The target is Immunity protein 70 from Actinomycetes: MGLMLFPGDGDVTSPDVSWSYTSFHMFREWLADVEGFTLAEMNGFGGDRAWSSISTTLTPLLDHPDDDGSLTTTQCAVMLPRLEAIIDQFHPEDSDPVLQRRVDDTRQLVTVMKYCLDKGAELLFG

The starting binder is a 123-residue nanobody (VHH): QLQLQESGPGLVKPSETLSLTCTVSGGSVTDGFYAWGWIRQPPGKGLEWIGDIISGKLTFYNPSLENRVTISVDTSKNQFSLKLSSVTAADTAVYYCARHRVTHDGELEEDVRGQGTLVTVSS

The predicted pose of the binder on its target:
Amino acid sequence: MGLMLFPGDGDVTSPDVSWSYTSFHMFREWLADVEGFTLAEMNGFGGDRAWSSISTTLTPLLDHPDDDGSLTTTQCAVMLPRLEAIIDQFHPEDSDPVLQRRVDDTRQLVTVMKYCLDKGAELLFG
Amino acid sequence: QLQLQESGPGLVKPSETLSLTCTVSGGSVTDGFYAWGWIRQPPGKGLEWIGDIISGKLTFYNPSLENRVTISVDTSKNQFSLKLSSVTAADTAVYYCARHRVTHDGELEEDVRGQGTLVTVSS
Repeated sequence: MGLMLFPGDGDVTSPDVSWSYTSFHMFREWLADVEGFTLAEMNGFGGDRAWSSISTTLTPLLDHPDDDGSLTTTQCAVMLPRLEAIIDQFHPEDSDPVLQRRVDDTRQLVTVMKYCLDKGAELLFG
Repeated sequence: QLQLQESGPGLVKPSETLSLTCTVSGGSVTDGFYAWGWIRQPPGKGLEWIGDIISGKLTFYNPSLENRVTISVDTSKNQFSLKLSSVTAADTAVYYCARHRVTHDGELEEDVRGQGTLVTVSS
């Protein structure tokens, strides 16, 4: 039971990435922390801070329903450089297991998004 | 104040490669909140998007052109470039470089465009 992000290309062999809904929420909390803000303070997450007050290219993923919808190829393209930079900030030998899981999830998400760009497919939430 | 200036040959022979450079002043081509792109306008036709490069690394292209197009960055000169291979007369156009701002919802919106340079493909 959970969320899968997958290409909208109709190919069941395409790469995907999955979380429980709780794990996806924690993954997005971690990304927000990396970007320098607290997700729980934002509109849509129980707070009243406007998304326009945040300086990040990751808003399409972070301010998104977790149970349906999609990201366009443009949205994937604008997020990819920052996601890759986040992966590069962490050294595997120095990582704790929770951090390593977050980085591995980010790396898999990058793989799926690159596939979406290559195929001209949107990234679906399902 | 950001300025964009196209440079390159105005005449290219069929089957050869069109090559243009955009020099950026007053900003950085590696700024991840902007994408740096090429657009063209063939005579008597509308604007056609060619492609963008983000953060000096990630390129994405108009699918109709993607097998002939390369966009690249020279960070030391603060420039980005277009190469379009195997040109024909259909590639004759005014070519513009542009900066596109990444909006909060992750779309691209043009905010600066160069003056344009005519490239003619002719024998």

The site combines a target loop, Ser55 to Thr57, with a largely nonpolar helical surface around Ala77, Val78 and Pro81. The binder's CDR1 faces the loop, CDR2 lies on the helical surface, and CDR3 reaches target Ser52, Thr74, Gln75 and Val78. Residues are numbered sequentially along each chain, not by an antibody scheme. All structures and binding outcomes here are computed rather than measured. Each variant is made from and compared with the current lead, initially the starting binder.

L108Y replaces a CDR3 leucine that rests on target Thr74 and Val78. The variant is predicted to bind less strongly than the current lead. It yields no reliable pose, so contacts cannot explain the result, although the ring may be too bulky here.

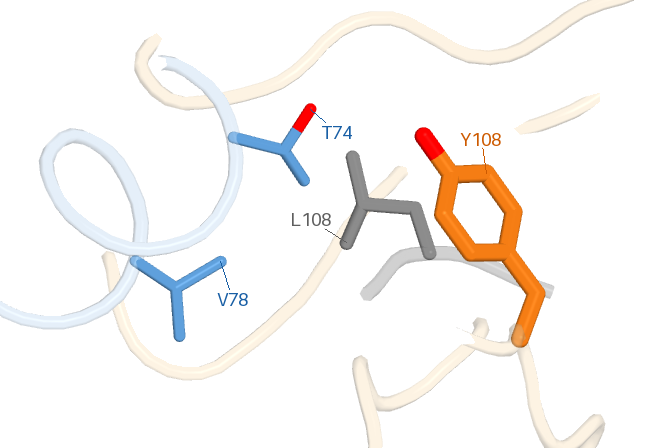
L108Y beside target Thr74 and Val78, with the old side chain in gray, the new one in orange and target residues in blue. Throughout, dashed lines are the polar contacts of just the one model drawn; the text goes by what most predictions agree on, which may be fewer bonds.

F33Y adds a hydroxyl to the CDR1 phenylalanine that lies along target Ser55, Thr56 and Thr57. Computed binding for this variant is weaker than that of the current lead. Its placement on the target is uncertain, but the loop may prefer a wholly nonpolar ring.

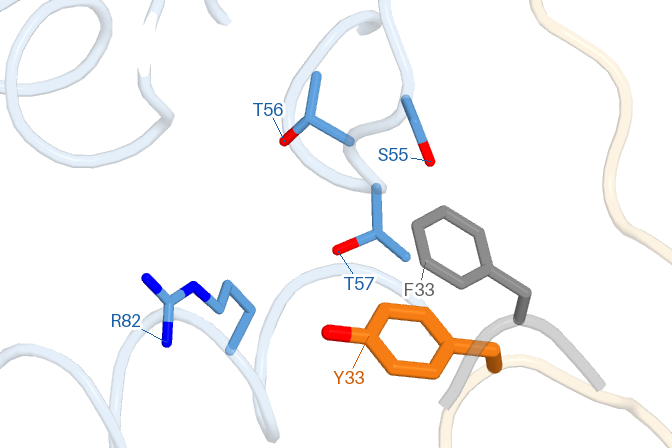
F33Y with target Ser55, Thr56, Thr57 and Arg82.

V102P changes a CDR3 valine that touches target Val78. In the prediction, the variant looks like a worse binder than the current lead. No dependable complex emerges. Proline restricts the backbone and removes an amide hydrogen, which could disturb the shape of CDR3.

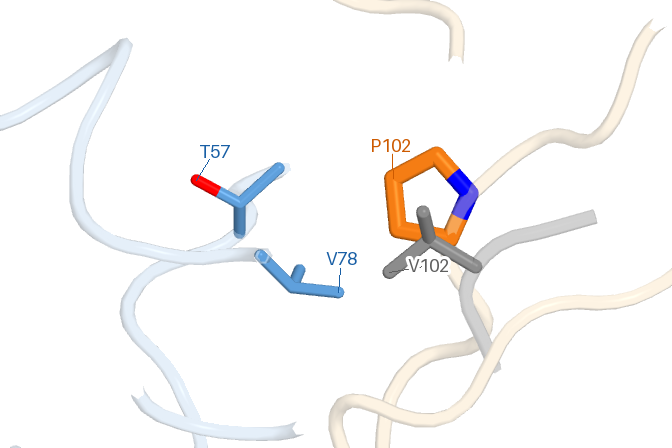
V102P with target Thr57 and Val78.

I54L exchanges the CDR2 isoleucine over target Ala77, Val78 and Pro81 for its isomer. Swapped into the current lead, the mutation is predicted to impair binding. The new contacts cannot be assigned with confidence. Since size and hydrophobicity barely change, the position of the side-chain branch probably matters.

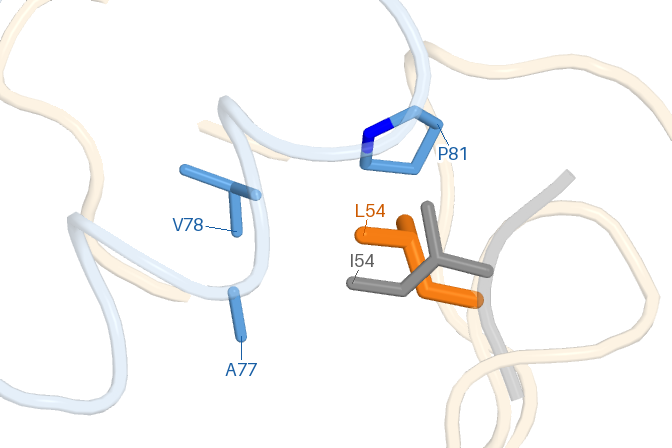
I54L with target Ala77, Val78 and Pro81.

D105R reverses the charge of a CDR3 residue whose backbone hydrogen-bonds to target Gln75. The binder's modelled grip stays about as it was, and the mutation is not kept. Arginine preserves the bond, while binder Leu108 loses touch with target Val78. A bond made through the backbone plausibly depends little on the side chain.

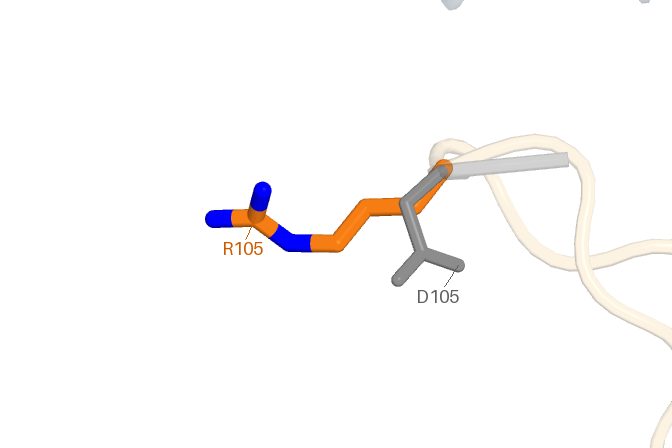
D105R, with no target residue near enough to be drawn.

H104Y alters the CDR3 histidine that sits against target Ser52. From the prediction, it seems that this variant binds less strongly than the current lead. Its pose is unreliable, so crowding by the larger ring is only a possible cause.

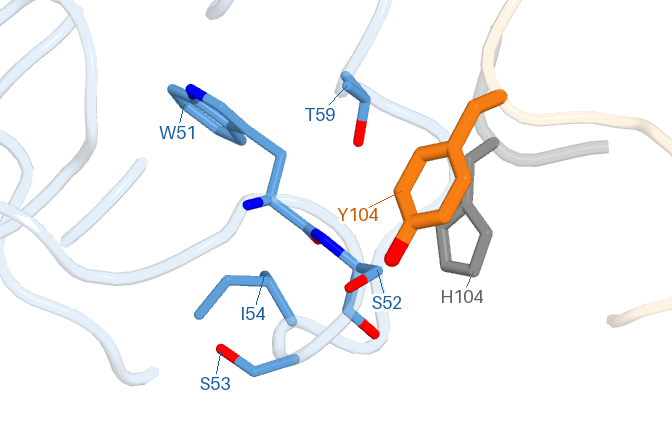
The H104Y variant laid onto the earlier design's pose, with target Trp51, Ser52, Ser53, Ile54 and Thr59.

F33N puts a small amide in place of the CDR1 ring that covers target Ser55 to Thr57. Predicted binding is weaker than that of the current lead. The variant cannot be placed confidently, but asparagine presumably offers too little surface to substitute for the ring.

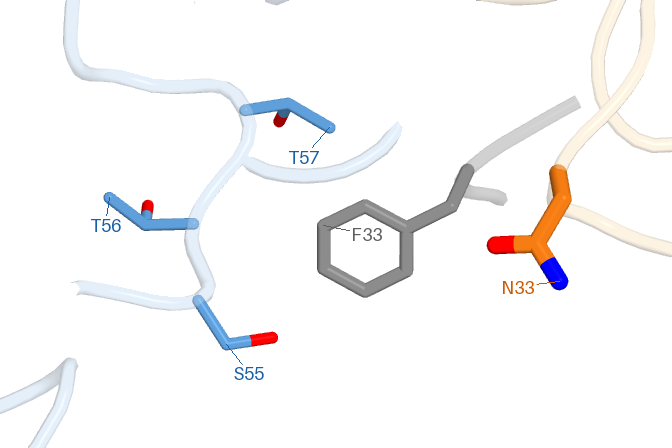
F33N with target Ser55, Thr56 and Thr57.

G32I gives a side chain to a CDR1 glycine that only grazes target Thr57. As modelled, the variant looks like a better binder than the current lead. Ile32 settles against target Thr57 and Arg82, probably filling space that glycine leaves empty. Both partners are polar, but each has aliphatic carbon that a nonpolar side chain can cover. G32I is carried forward.

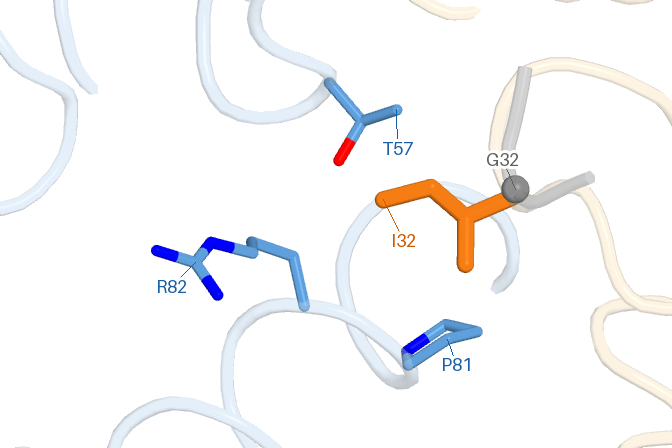
G32I with target Thr57, Pro81 and Arg82.

L58Y replaces the CDR2 leucine that contacts target Ala77, Leu80, Pro81 and Leu117. Introduced into the current lead, the mutation boosts predicted binding. Tyr58 gives up Ala77 but retains the others, extends to target Glu84 and Lys114, and hydrogen-bonds to Glu84. Elsewhere, binder Lys57 gains a salt bridge with Glu84, binder Ile32 reaches target Pro81 and binder Phe60 meets target Thr74, while binder Leu108 leaves target Val78. Tyrosine appears to suit a nonpolar patch with a charged rim, covering the patch with its ring and engaging the rim with its hydroxyl. The current lead now carries G32I and L58Y.

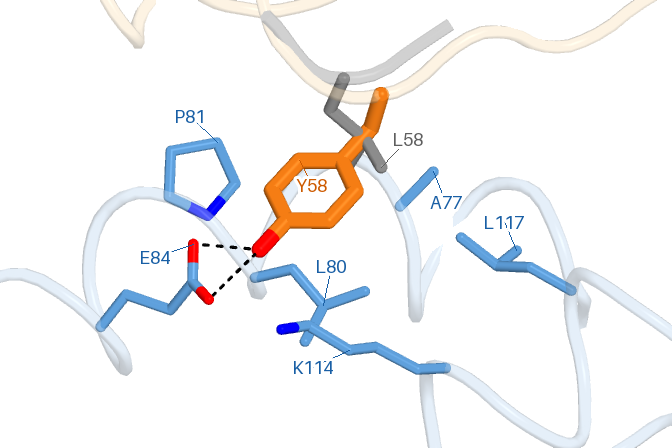
L58Y with target Ala77, Leu80, Pro81, Glu84, Lys114 and Leu117.

This binder is altered by L108Y, at a CDR3 leucine that now touches only target Thr74. Its predicted grip is thereby greatly loosened. Tyrosine keeps the Thr74 contact, but the surrounding interface shifts. Binder Tyr58, Phe60 and His104 pick up target Ala77, Leu117 and Thr59, respectively, whereas binder Ile32, Ile54 and Tyr58 lose their respective packing against target Arg82, Pro81 and Glu84. The larger ring may push the binder into a poorer overall fit.

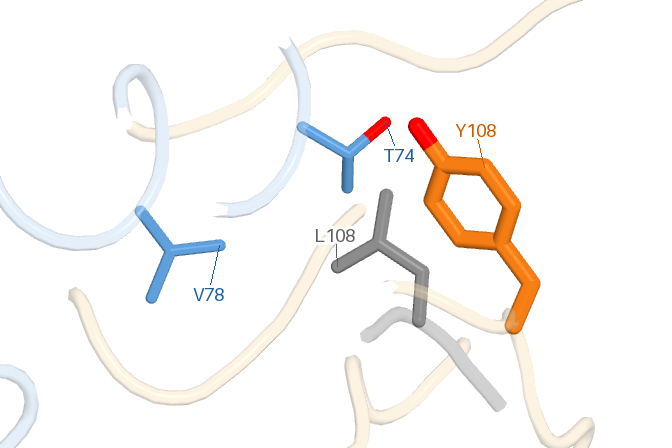
L108Y with target Thr74 and Val78.

F60S removes a CDR2 ring that leans on target Thr74. The variant is expected to bind about as strongly as the current lead, which stays unchanged. Ser60 hydrogen-bonds to Thr74, and binder Tyr58 gains contact with target Ala77. These gains may offset the lost ring.

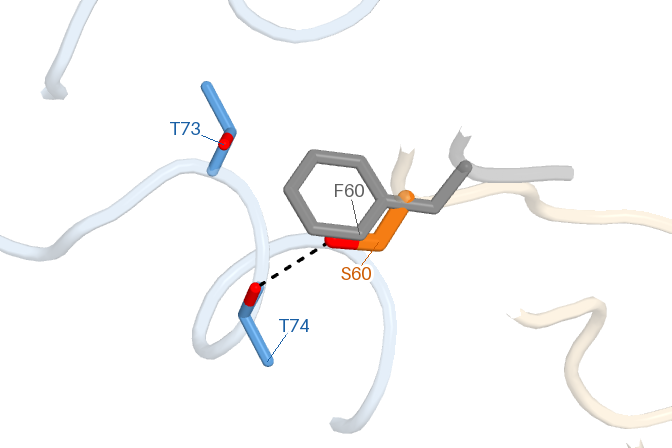
F60S with target Thr73 and Thr74.

F33Y is made alongside Ile32 and Tyr58, in a binder whose Phe33 still spans target Ser55 to Thr57. The variant's computed binding is weaker than that of the current lead. Tyr33 stays against Thr56 and Thr57 but trades packing on Ser55 for a hydrogen bond to it. That bond may not repay the cost of taking the hydroxyl out of water.

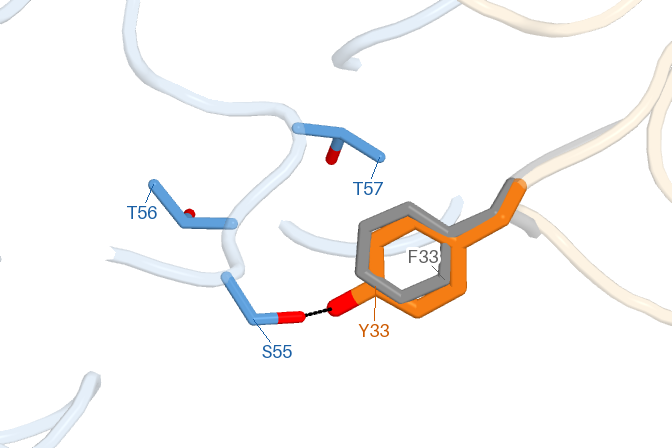
F33Y with target Ser55, Thr56 and Thr57.

F33N, in the same background, shortens the CDR1 side chain lying on target Ser55 to Thr57. In the prediction, it looks like a far worse binder than the current lead. Asn33 finds no lasting contact, and packing is also lost between binder Ile32 and target Thr57 and between binder Tyr58 and target Glu84. The phenyl ring thus seems to support contacts beyond its own.

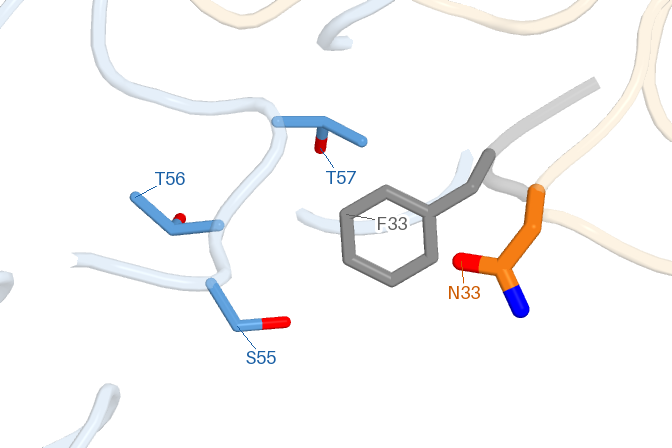
F33N with target Ser55, Thr56 and Thr57.

Y58R replaces the CDR2 tyrosine that contacts target Leu80, Pro81, Lys114 and Leu117 and hydrogen-bonds to target Glu84. Swapped into the current lead, it severely impairs modelled binding. Arg58 packs only against Leu80 and brings its positive charge near Lys114, while binder Ile54 loses target Pro81. Repulsion, reduced packing and the missing hydrogen bond probably all contribute, and the nearby glutamate supplies no compensating salt bridge to the arginine.

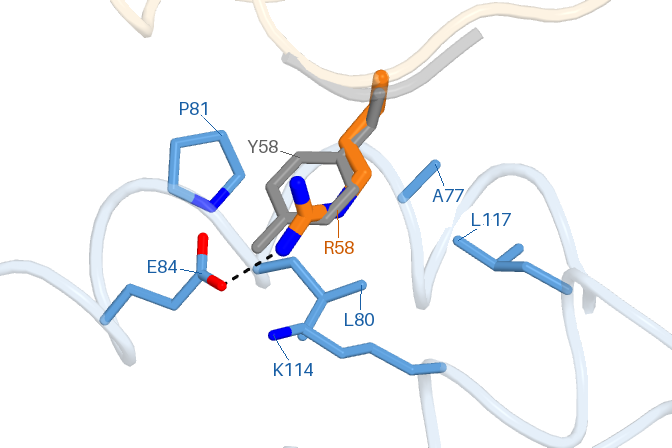
Y58R with target Ala77, Leu80, Pro81, Glu84, Lys114 and Leu117.

F33K substitutes a flexible, charged chain for the CDR1 ring on target Ser55 to Thr57. The binder's computed grip is much looser as a result. Lys33 has no stable partner, binder Ile32 separates from target Thr57 and Arg82, and binder Ile54 from target Pro81. Binder His104 gains packing against target Trp51 and Thr59 and a hydrogen bond to the Trp51 backbone, apparently too little to make up for the losses in CDR1.

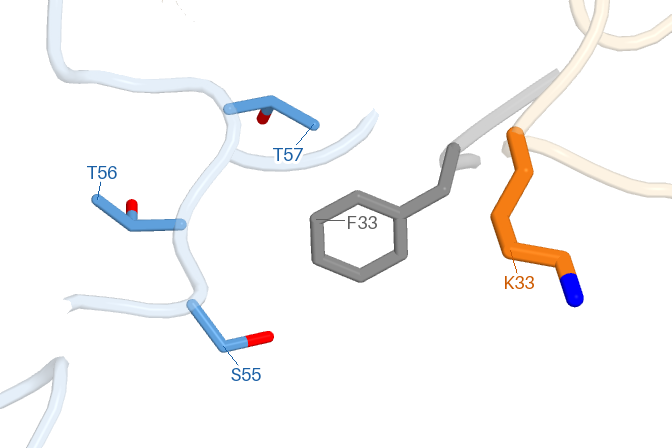
F33K with target Ser55, Thr56 and Thr57.

F60L exchanges the CDR2 phenylalanine on target Thr74 for a smaller aliphatic residue. The variant is predicted to bind more strongly than the current lead. Leu60 contacts target Thr73, Thr74 and Ala77, although binder Ile54 no longer reaches target Pro81. Given that serine roughly matches phenylalanine here, the ring probably adds little, whereas branched leucine may follow the helix surface more closely. F60L joins G32I and L58Y in the current lead.

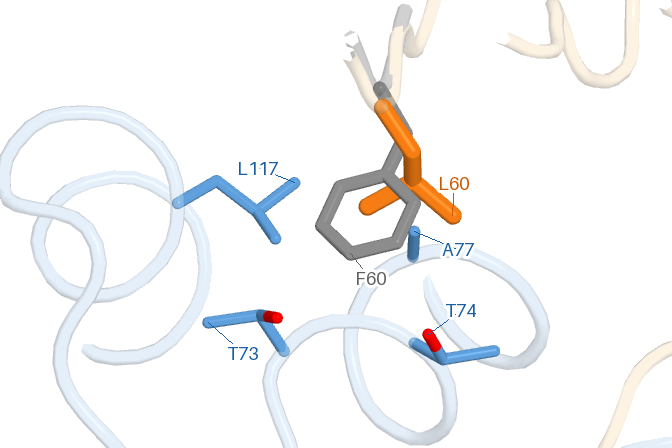
F60L with target Thr73, Thr74, Ala77 and Leu117.

D105E lengthens the acidic CDR3 residue whose backbone bonds to target Gln75. Predicted binding is on par with that of the current lead, and aspartate is retained. The hydrogen bond persists, as it does with arginine, again suggesting that this side chain matters little.

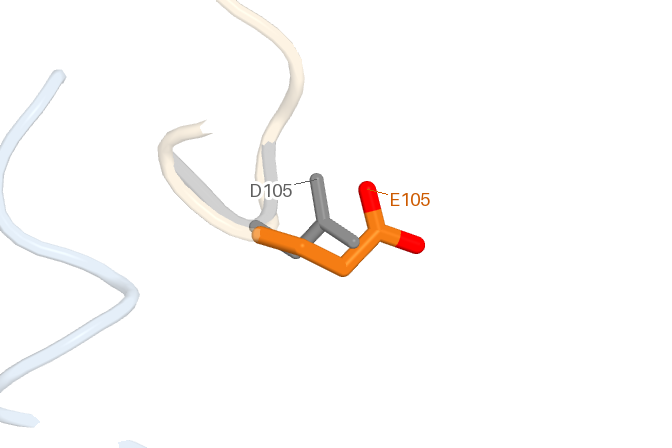
D105E, with no target residue near enough to be drawn.

F33K is made in the Leu60 background, where binder Phe33 continues to cover target Ser55 to Thr57. As modelled, the variant looks like a worse binder than the current lead and is not kept. Lysine again makes no persistent contact, consistent with this loop needing a flat, nonpolar partner.

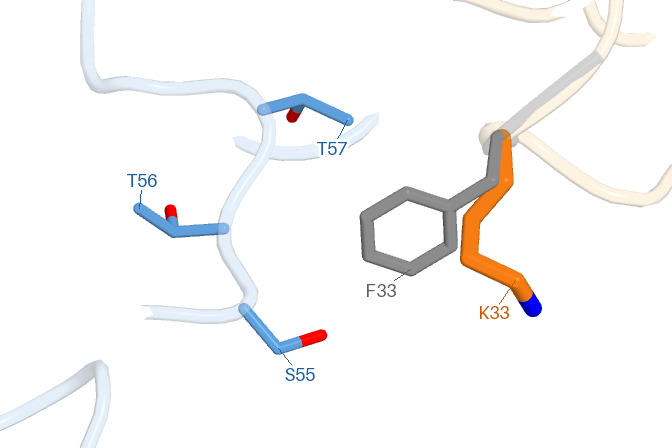
F33K with target Ser55, Thr56 and Thr57.

The best design overall carries G32I, L58Y and F60L. Its interface is modelled with confidence, and it is predicted to bind far better than the starting nanobody.

Its sequence is: QLQLQESGPGLVKPSETLSLTCTVSGGSVTDIFYAWGWIRQPPGKGLEWIGDIISGKYTLYNPSLENRVTISVDTSKNQFSLKLSSVTAADTAVYYCARHRVTHDGELEEDVRGQGTLVTVSS

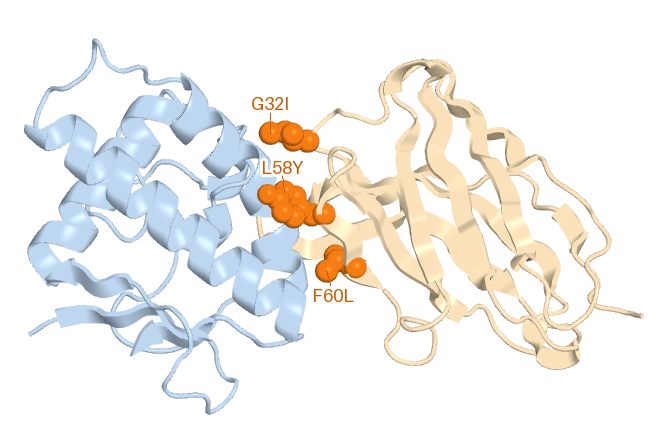
The whole final complex, with the target in pale blue, the binder in pale orange and the side chains changed by G32I, L58Y and F60L as orange spheres.

Against this target, the predictions favor closely fitted nonpolar side chains with polar contacts at the rim. In CDR1, they favor isoleucine at position 32, bridging target Thr57, Pro81 and Arg82, and phenylalanine at 33, lying along target Ser55 to Thr57. In CDR2, they favor isoleucine at 54 over target Ala77 and Val78, and leucine at 60 against target Thr73, Thr74 and Ala77. Binder position 58 does best with tyrosine, which covers target Leu80, Pro81 and Leu117 and hydrogen-bonds to target Glu84, the salt-bridge partner of binder Lys57. In CDR3, Val102, His104 and Leu108 are each preferred to the one alternative tried, while position 105 bonds through its backbone and accepts either charge.

The predictions disfavor polar or charged replacements at binder position 33, even tyrosine, and arginine at 58 beside target Lys114. They also argue against tyrosine at binder positions 104 and 108, proline at 102, and the seemingly conservative leucine at 54.